The target is the bacterial endolytic peptidoglycan transglycosylase RlpA: MQHIQKGLLLSLCLLLAACSSRYDESHGGSWRGYSETGYASYYADRYHGKKTASGERYRNNLNSAAHMELPFGSMVRVTNLANGKSVVVKVNDRGAFKNGRIIDLSKSAFSTIGNIREGIIKVKIEVL

The starting binder is a nanobody, numbered sequentially rather than by an antibody scheme: QVQLVESGGGLAKPGGSLRLSCVATGTIISSYSLGWYRQAPGKDRELVAEITTRGYTNYADSVKGRFTISRDDAKNAVYLQMSDLKSEDTAVYYCNIRKYRPGGGPGDYYEYWGQGTRVTVSS

In silico complex, binder last:
């Protein structure tokens, strides 16, 4: 069946292209549409007023974030996967993360989508 | 004892090209984020380009599409290829390396600066 043979080849190519194309476009090019799943934490209060890696000062009450790679100024939707709540943050800082953490949120951003007592929440981030 | 030595600056005409180099000694750059900053007379130092430990790049809007940052961890070096130079690119360019602390917050990083290399773009 010519139909079946062509369908198999197209299916294999589509699967391979779909898996790889989402992530390759984020290197050296546009980050728009980039998404990542992992864990979020938040900054301790003692960092209020401290200078971030971008040069902006951290404020507990503003919606900002640290990410290892995203350009400063990136606008990112952060969704708590347990409850579906989301918040938009500006990336203005860097960090080094362990144990599946991908982002540190300002206290206000974390509080919008989760309870501070949780300390860590599972999130999806999406660059706008 | 960590030292960053920049080279490759100089005089260029508008539309010209220069390649800046920065070689580190006293540390291994593979665990650092690397960057180029510039300071024009009377201005604050500003980020021009950064390249993270995983190789992701970041550029100031004013240089996007004209400048390219790269790293060579085997040579312990970071580069800035500058093309289509404009008079507003005139500045002292500084190499920077930063290593962020795990679990840290704002300001929790080690960093080192080079002494700078001058770039002058004039007709």
């Amino acid at each position: 069946m010519q139909h079946i043979q062509k369908g198999l080849l197209l299916s294999l190519c589509l699967l391979l292209a779909a898996c790889s194309s989402r992530y390759d476009e984020s290197h050296g090019g546009s980050w728009r549409g980039y998404s990542e799943t992992g864990y979020a934490s938040y900054y301790a209060d003692r960092y209020h007023g401290k200078k971030t890696a971008s040069g902006e000062r951290y404020r507990n009450n503003l919606n900002s974030a640290a990410h290892m790679e995203l350009p400063f100024g990136s606008m990112v939707r952060v969704t708590n996967l347990a409850n579906g709540k989301s918040v938009v943050v500006k990336v203005n800082d860097r960090g080094a993360f362990k144990n599946g953490r991908i982002i540190d949120l300002s206290k206000s951003a974390f509080s919008t989508i989760g309870n501070i007592r949780e300390g860590i929440i599972k999130v999806k981030i999406e660059v706008l | 004892q960590v030292q960053l030595v920049e080279s490759g600056g100089g005089l260029a005409k508008p539309g010209g090209s220069l390649r800046l180099s920065c070689v580190a000694t006293g540390t291994i750059i593979s665990s650092y984020s690397l960057g180029w900053y510039r300071q024009a007379p009377g201005k604050d130092r500003e980020l021009v380009a950064e390249i993270t430990t995983r190789g992701y790049t970041n550029y100031a809007d004013s240089v996007k599409g004209r400048f390219t940052i790269s790293r060579d961890d085997a040579k312990n070096a970071v580069y800035l290829q500058m093309s289509d130079l404009k008079s507003e690119d005139t500045a002292v360019y500084y190499c920077n390396i930063r290593k962020y602390r795990p679990g840290g917050g704002p300001g929790d990083y080690y960093e080192y600066w080079g002494q700078g290399t001058r770039v002058t773009v004039s007709s």

The site has two neighbouring regions. The binder's CDR2 loop and adjacent framework meet target Trp31, Glu69, Pro71, Phe72 and Arg94. Its CDR3 loop follows the target from Arg94 to Lys98 and reaches an aromatic patch formed by Tyr43, Tyr47 and Tyr58. All structures and binding changes here are computed, and none is confirmed by measurement.

## Design 1: Ser33Asn + Asn58Tyr

Binder Ser33, in CDR1, has no stable contact, while Asn58, in CDR2, rests on target Pro71. The predicted interaction is essentially unaffected by the two substitutions, and the starting nanobody remains the working design. The pose shifts: Asn33 grazes target Arg94, and the new ring covers Pro71 and Phe72. CDR3 gains some contacts and loses others, so the changes may cancel.

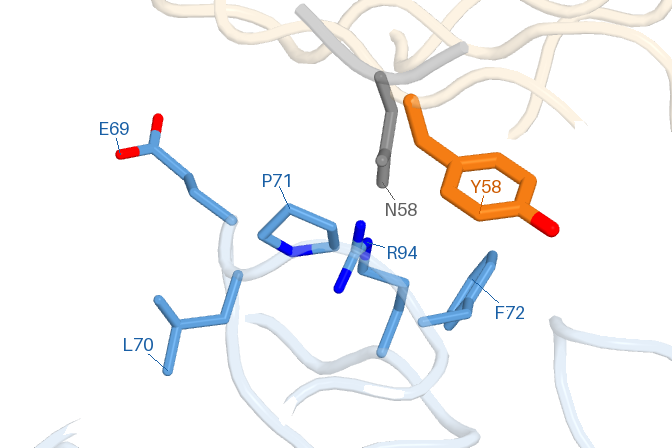
Asn58Tyr near target Pro71 and Phe72, with the old side chain gray, the new one orange and target residues blue. Here and below, any dashes link polar atoms that lie close in one sampled model; only those that persist from model to model count as bonds in the text.

## Design 2: Glu50Gly + Gly105Arg

In CDR2, Glu50 forms a salt bridge with target Arg94; in CDR3, the Gly105 backbone hydrogen-bonds to target Tyr47. Given both substitutions, the binder is expected to bind far worse. No reliable pose emerges. Losing the charge pair or crowding the loop could each be responsible.

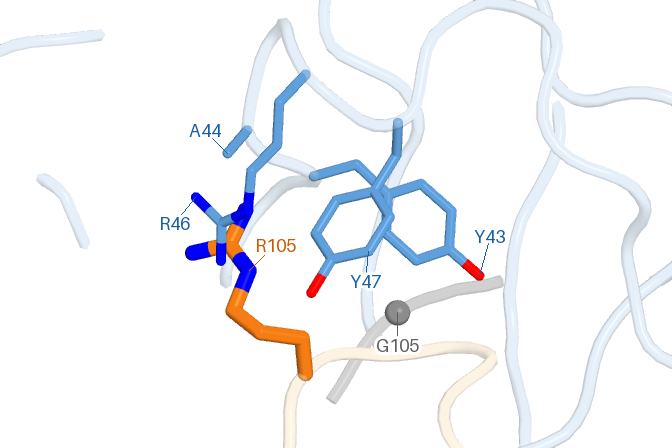
Gly105Arg, superimposed on the earlier pose, near target Tyr43, Arg46 and Tyr47.

## Design 3: Tyr56Ser

The ring of CDR2 Tyr56 lies against target Trp31 and Glu69. Predicted affinity following Tyr56Ser is about the same, and the substitution is not kept. Serine leaves Trp31 but stays against Glu69 and hydrogen-bonds to it, which may compensate for the lost aromatic packing.

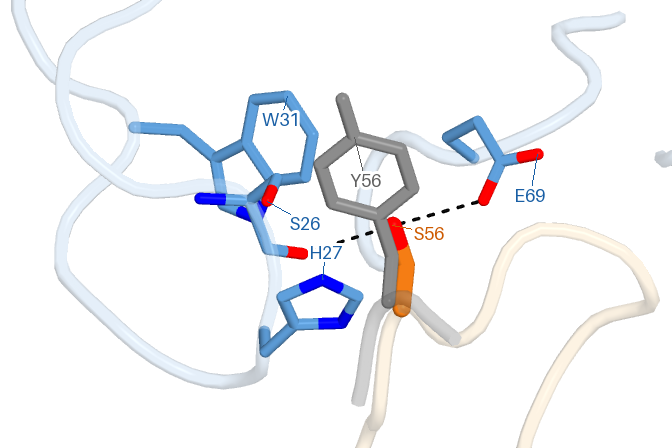
Tyr56Ser beside target Trp31 and Glu69.

## Design 4: Gly103Asp + Gly104Asn

Within CDR3, Gly103 makes a backbone-to-backbone hydrogen bond with target Ala96, and Gly104 brushes target Tyr47 and Asp104. Modelled binding under these substitutions is severely impaired. The binder's placement becomes uncertain. Glycine permits backbone angles that other residues adopt less readily, so the loop may need it at one or both positions.

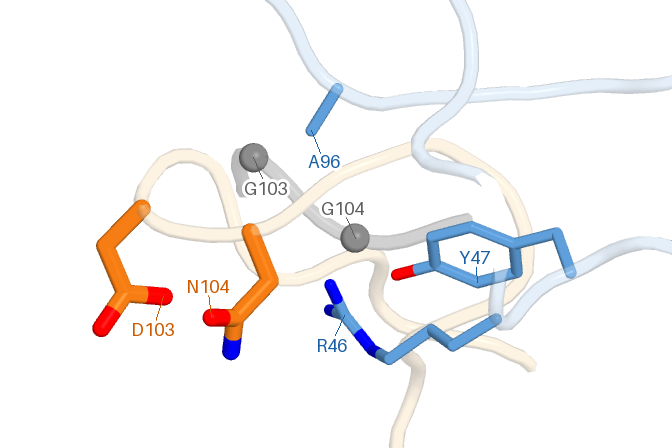
Gly103Asp + Gly104Asn near target Arg46, Tyr47 and Ala96.

## Design 5: Tyr56Phe + Tyr100Leu

Binder Tyr56 touches target Trp31 and Glu69, while CDR3 Tyr100 spans target Ala53, Arg94, Gly95 and Ala96. The computed interaction suffers in this variant, and there is no dependable pose to inspect. Leucine may cover the target loop less well than a flat ring, but the hydroxyl lost at position 56 could also matter.

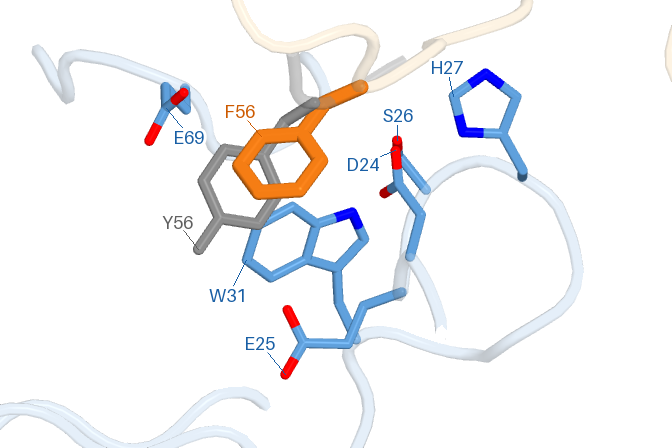
Tyr56Phe near target His27, Trp31 and Glu69.

## Design 6: Tyr56Ser + Asn58Tyr

Two earlier CDR2 substitutions now meet, replacing the tyrosine on target Trp31 and Glu69 and the asparagine on Pro71. With both, the binder is predicted to bind better, and this becomes the working design.

In a shifted pose, Ser56 hydrogen-bonds to the backbone of target Glu69, and binder Tyr58 and Glu50 both lie against target Phe72. Binder Arg54 loses its salt bridge to Glu69. Since Ser56 alone is neutral, and Tyr58 brings no gain in Design 1, the new ring may help only once the nearby one is gone.

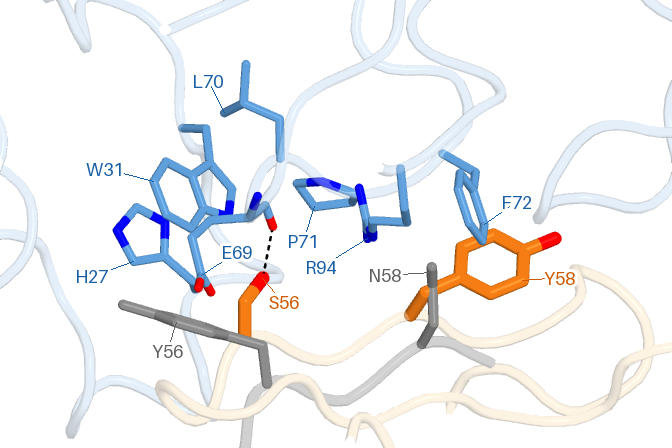
Tyr56Ser + Asn58Tyr beside target Trp31, Glu69, Pro71 and Phe72.

## Design 7: Pro106Lys

CDR3 Pro106 now nestles against target Tyr43, Tyr47 and Asp104. Computed affinity following Pro106Lys turns out far lower, with no well-defined pose. Proline restrains a loop and offers a compact nonpolar surface to aromatic rings; a flexible, charged lysine probably does neither well.

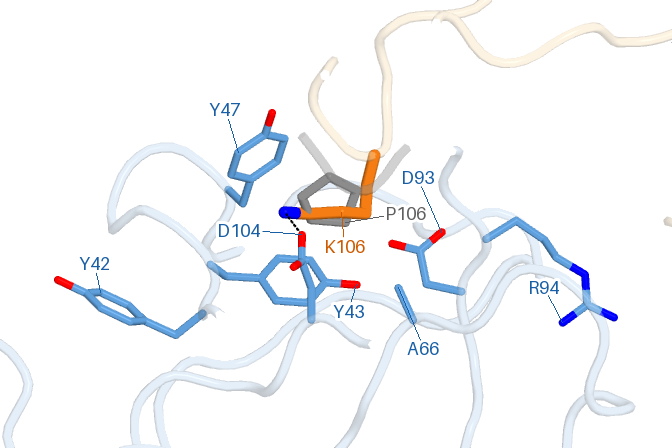
Pro106Lys among target Tyr43, Tyr47 and Asp104.

## Design 8: Ser33Asn

In the working design, CDR1 Ser33 just reaches target Met68. Predicted binding under Ser33Asn is improved, and the substitution is carried forward. Asn33 only skims target Arg94, too little to explain the gain directly.

The benefit may come from adjustments elsewhere. Binder Ser56 moves its hydrogen bond to the side chain of target Glu69, the Gly103 backbone bonds to target Arg101, and Pro106 meets target Ala66.

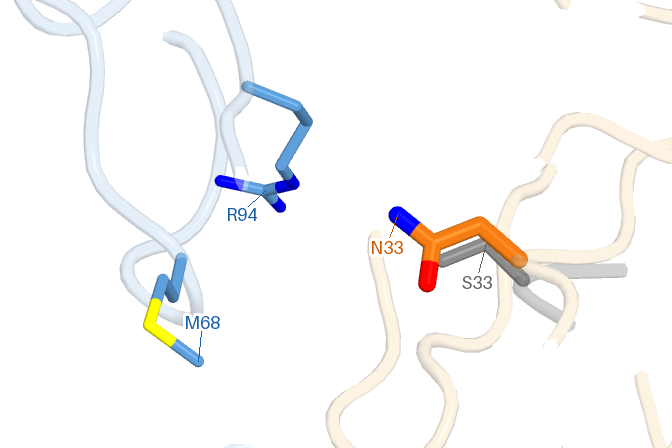
Ser33Asn near target Met68 and Arg94.

## Design 9: Glu50Asp + Gly103Gln

Binder Glu50 pairs with target Arg94 and lies on Phe72, while the Gly103 backbone bonds to target Ala96 and Arg101. The modelled interaction weakens in this variant. Both new residues keep only glancing contact with those partners. Aspartate preserves the charge but seems too short for the salt bridge, and glutamine may displace the loop; their effects cannot be separated.

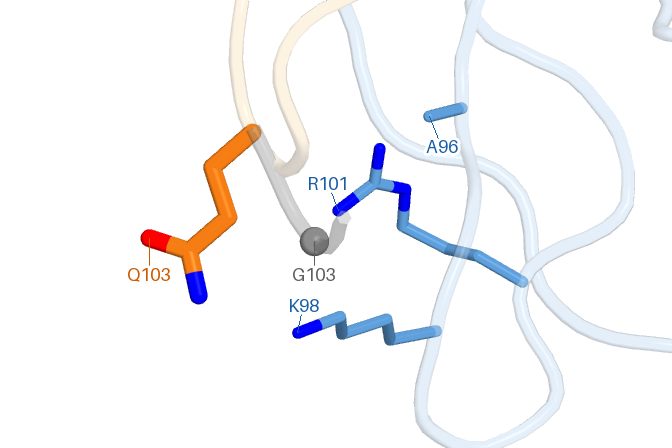
Gly103Gln near target Ala96, Lys98 and Arg101.

## Design 10: Asn33Trp + Arg54Tyr

Binder Asn33 sits at the edge of target Arg94, and CDR2 Arg54 lies along target Glu69. Given these two aromatic residues, the binder is expected to bind much worse. No trustworthy pose results. Excess bulk at position 33 and loss of positive charge beside Glu69 are both plausible causes.

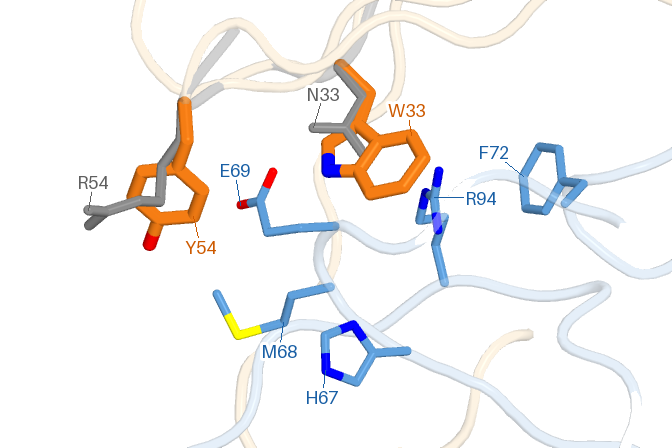
Asn33Trp + Arg54Tyr, superimposed on the earlier pose, near target Met68, Glu69 and Arg94.

## Design 11: Ser56Phe + Gly107His

Binder Ser56 hydrogen-bonds to target Glu69, and CDR3 Gly107 lightly touches target Tyr47. Predicted affinity after these substitutions is far lower.

Yet the contacts look richer: Phe56 meets target Tyr23, Trp31 and Glu69, His107 meets target Tyr47 and Lys50, and binder Arg54 regains its salt bridge. Replacing a hydrogen-bond partner of Glu69 with a nonpolar ring may be costly, although the contacts do not fully explain so large a loss.

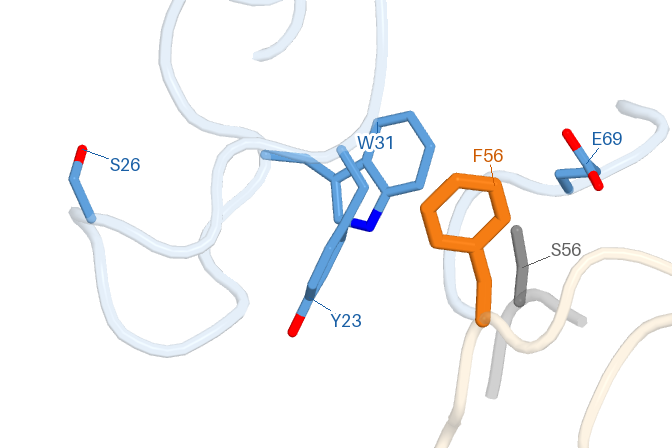
Ser56Phe beside target Tyr23, Trp31 and Glu69.

## Design 12: Arg54His

Binder Arg54 rests against target Glu69 without a salt bridge. Computed binding under Arg54His is impaired, even though histidine keeps the contact and adds a hydrogen bond. Histidine is mostly neutral, so arginine's longer-range attraction to the glutamate may be worth more than that bond.

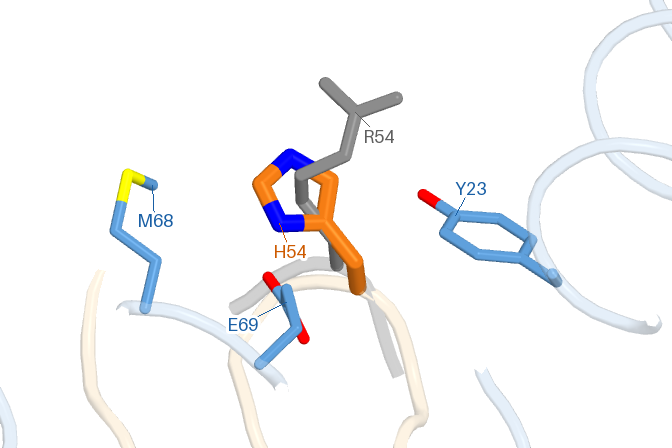
Arg54His near target Tyr23, Met68 and Glu69.

## Design 13: Arg101Phe + Gly107His

The binder's Arg101 and Gly107, both in CDR3, graze target Ala96 and Tyr47 respectively. The predicted interaction is largely unaffected, and neither substitution is kept. Phe101 stays peripheral, while His107 settles against Tyr47. Histidine thus appears tolerable here, which makes Phe56 the likelier cause of the loss in Design 11.

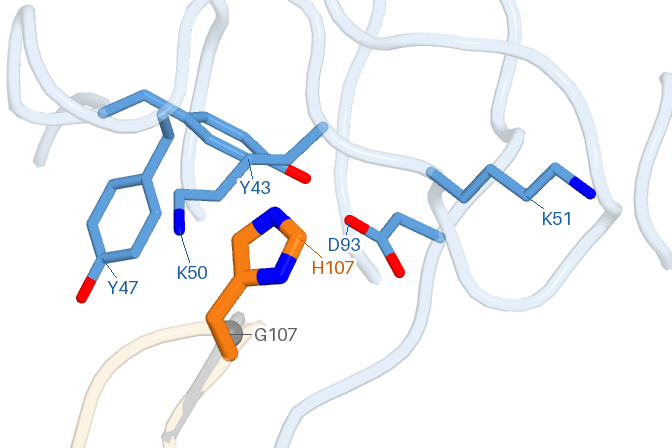
Gly107His near target Tyr47, Lys50 and Lys51.

## Design 14: Thr57Pro + Pro102Phe

CDR2 Thr57 has faint contact with target His27, Gly28 and Pro71, and CDR3 Pro102 leans on target Lys98. With both substitutions, the binder is expected to bind better, and it becomes the working design.

Pro57 has no lasting contact, whereas Phe102 spreads over target Ala96, Phe97 and Lys98. As the pose shifts, binder Gly103 and Gly104 lose their backbone hydrogen bonds, Gly105 bonds to target Tyr47 again, and Pro106 regains Tyr47 and Lys50. Broader packing by Phe102 is a plausible cause, but stiffening of CDR2 by proline may contribute.

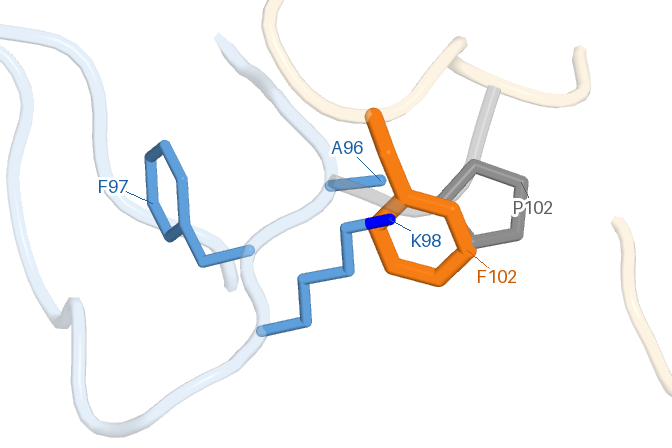
Pro102Phe beside target Ala96, Phe97 and Lys98.

## Design 15: Arg54His + Pro106Met

Binder Arg54 touches target Glu69, and Pro106 sits among target Tyr43, Tyr47, Lys50, Thr52 and Tyr58. Modelled affinity following these substitutions turns out much lower.

His54 again bonds to Glu69. Methionine keeps proline's neighbours, and its backbone bonds to Tyr47 while that of binder Gly105 lets go. Arg54His alone costs less in Design 12, suggesting that loss of proline's rigidity adds to the penalty.

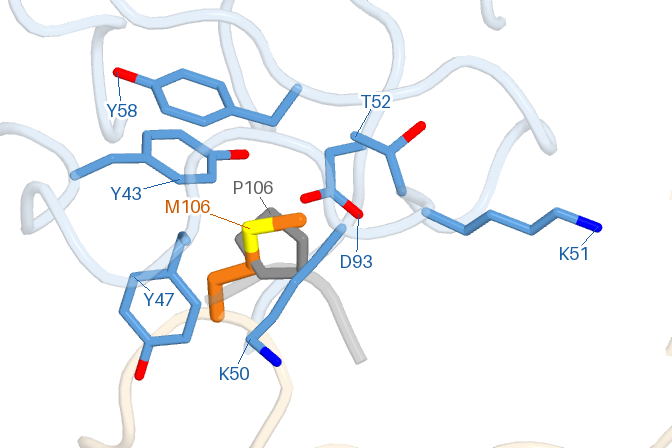
Pro106Met among target Tyr43, Tyr47, Lys50, Thr52 and Tyr58.

## Design 16: Arg54Ala + Gly104Ala

Binder Arg54 lies on target Glu69, while Gly104 skirts target Tyr43, Tyr47 and Asp104. Predicted binding with the two alanines is greatly impaired. Ala54 scarcely reaches Glu69. The Ala104 backbone bonds to target Arg101, but binder Gly105 loses its bond to Tyr47 and Pro106 leaves target Lys50. Both the missing arginine and a reshaped loop may contribute.

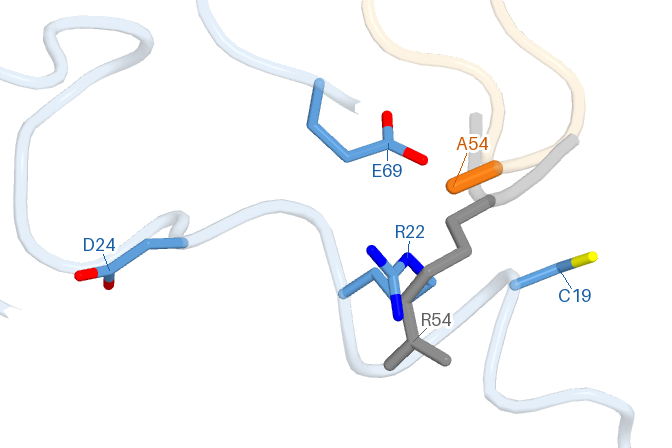
Arg54Ala near target Arg22, Asp24 and Glu69.

## The resulting binder

The best design is Design 14, which carries Ser33Asn + Tyr56Ser + Thr57Pro + Asn58Tyr + Pro102Phe. It has a confidently modelled interface and is predicted to bind far better than the starting nanobody.

Its sequence is: QVQLVESGGGLAKPGGSLRLSCVATGTIISSYNLGWYRQAPGKDRELVAEITTRGSPYYADSVKGRFTISRDDAKNAVYLQMSDLKSEDTAVYYCNIRKYRFGGGPGDYYEYWGQGTRVTVSS

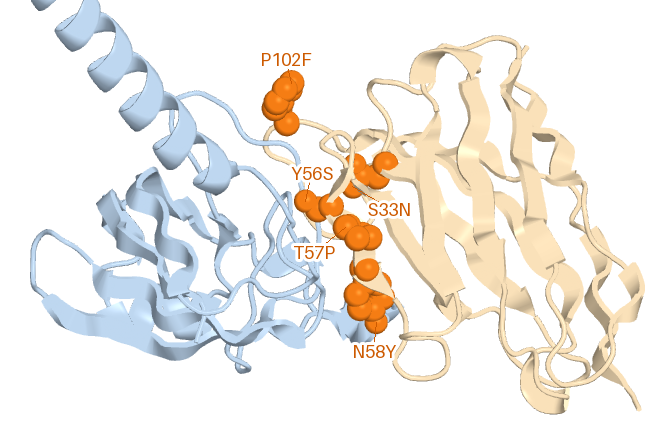
The final complex, with the target pale blue, the binder pale orange and side chains that differ from the start shown as orange spheres.

## What the target asks of a binder

In CDR2, the predictions favor polar partners for target Glu69: Thr52, a positively charged Arg54 and a small Ser56. Binder Glu50 has the charge and reach to pair with target Arg94, while binder Tyr58 and framework Leu47 supply nonpolar surface to the target's Pro71 and Phe72 patch. Context matters, since binder Asn33 and Tyr58 bring gains only in designs that also carry Ser56.

In CDR3, the favored design lays aromatic Tyr100 and Phe102 along the target loop from Arg94 to Lys98. Glycines at 103 to 105 lead to a compact Pro106 seated among the target's tyrosines, and binder Gly105 and Asp108 hydrogen-bond to target Tyr47.

The predictions argue most directly against replacing binder Pro106 or Arg54. Paired substitutions also caution against shortening Glu50, adding side chains to the glycine run, or introducing Trp33, Phe56 or Leu100. Extra contacts alone are a poor guide, because predicted binding can fall even as packing and hydrogen bonds are added.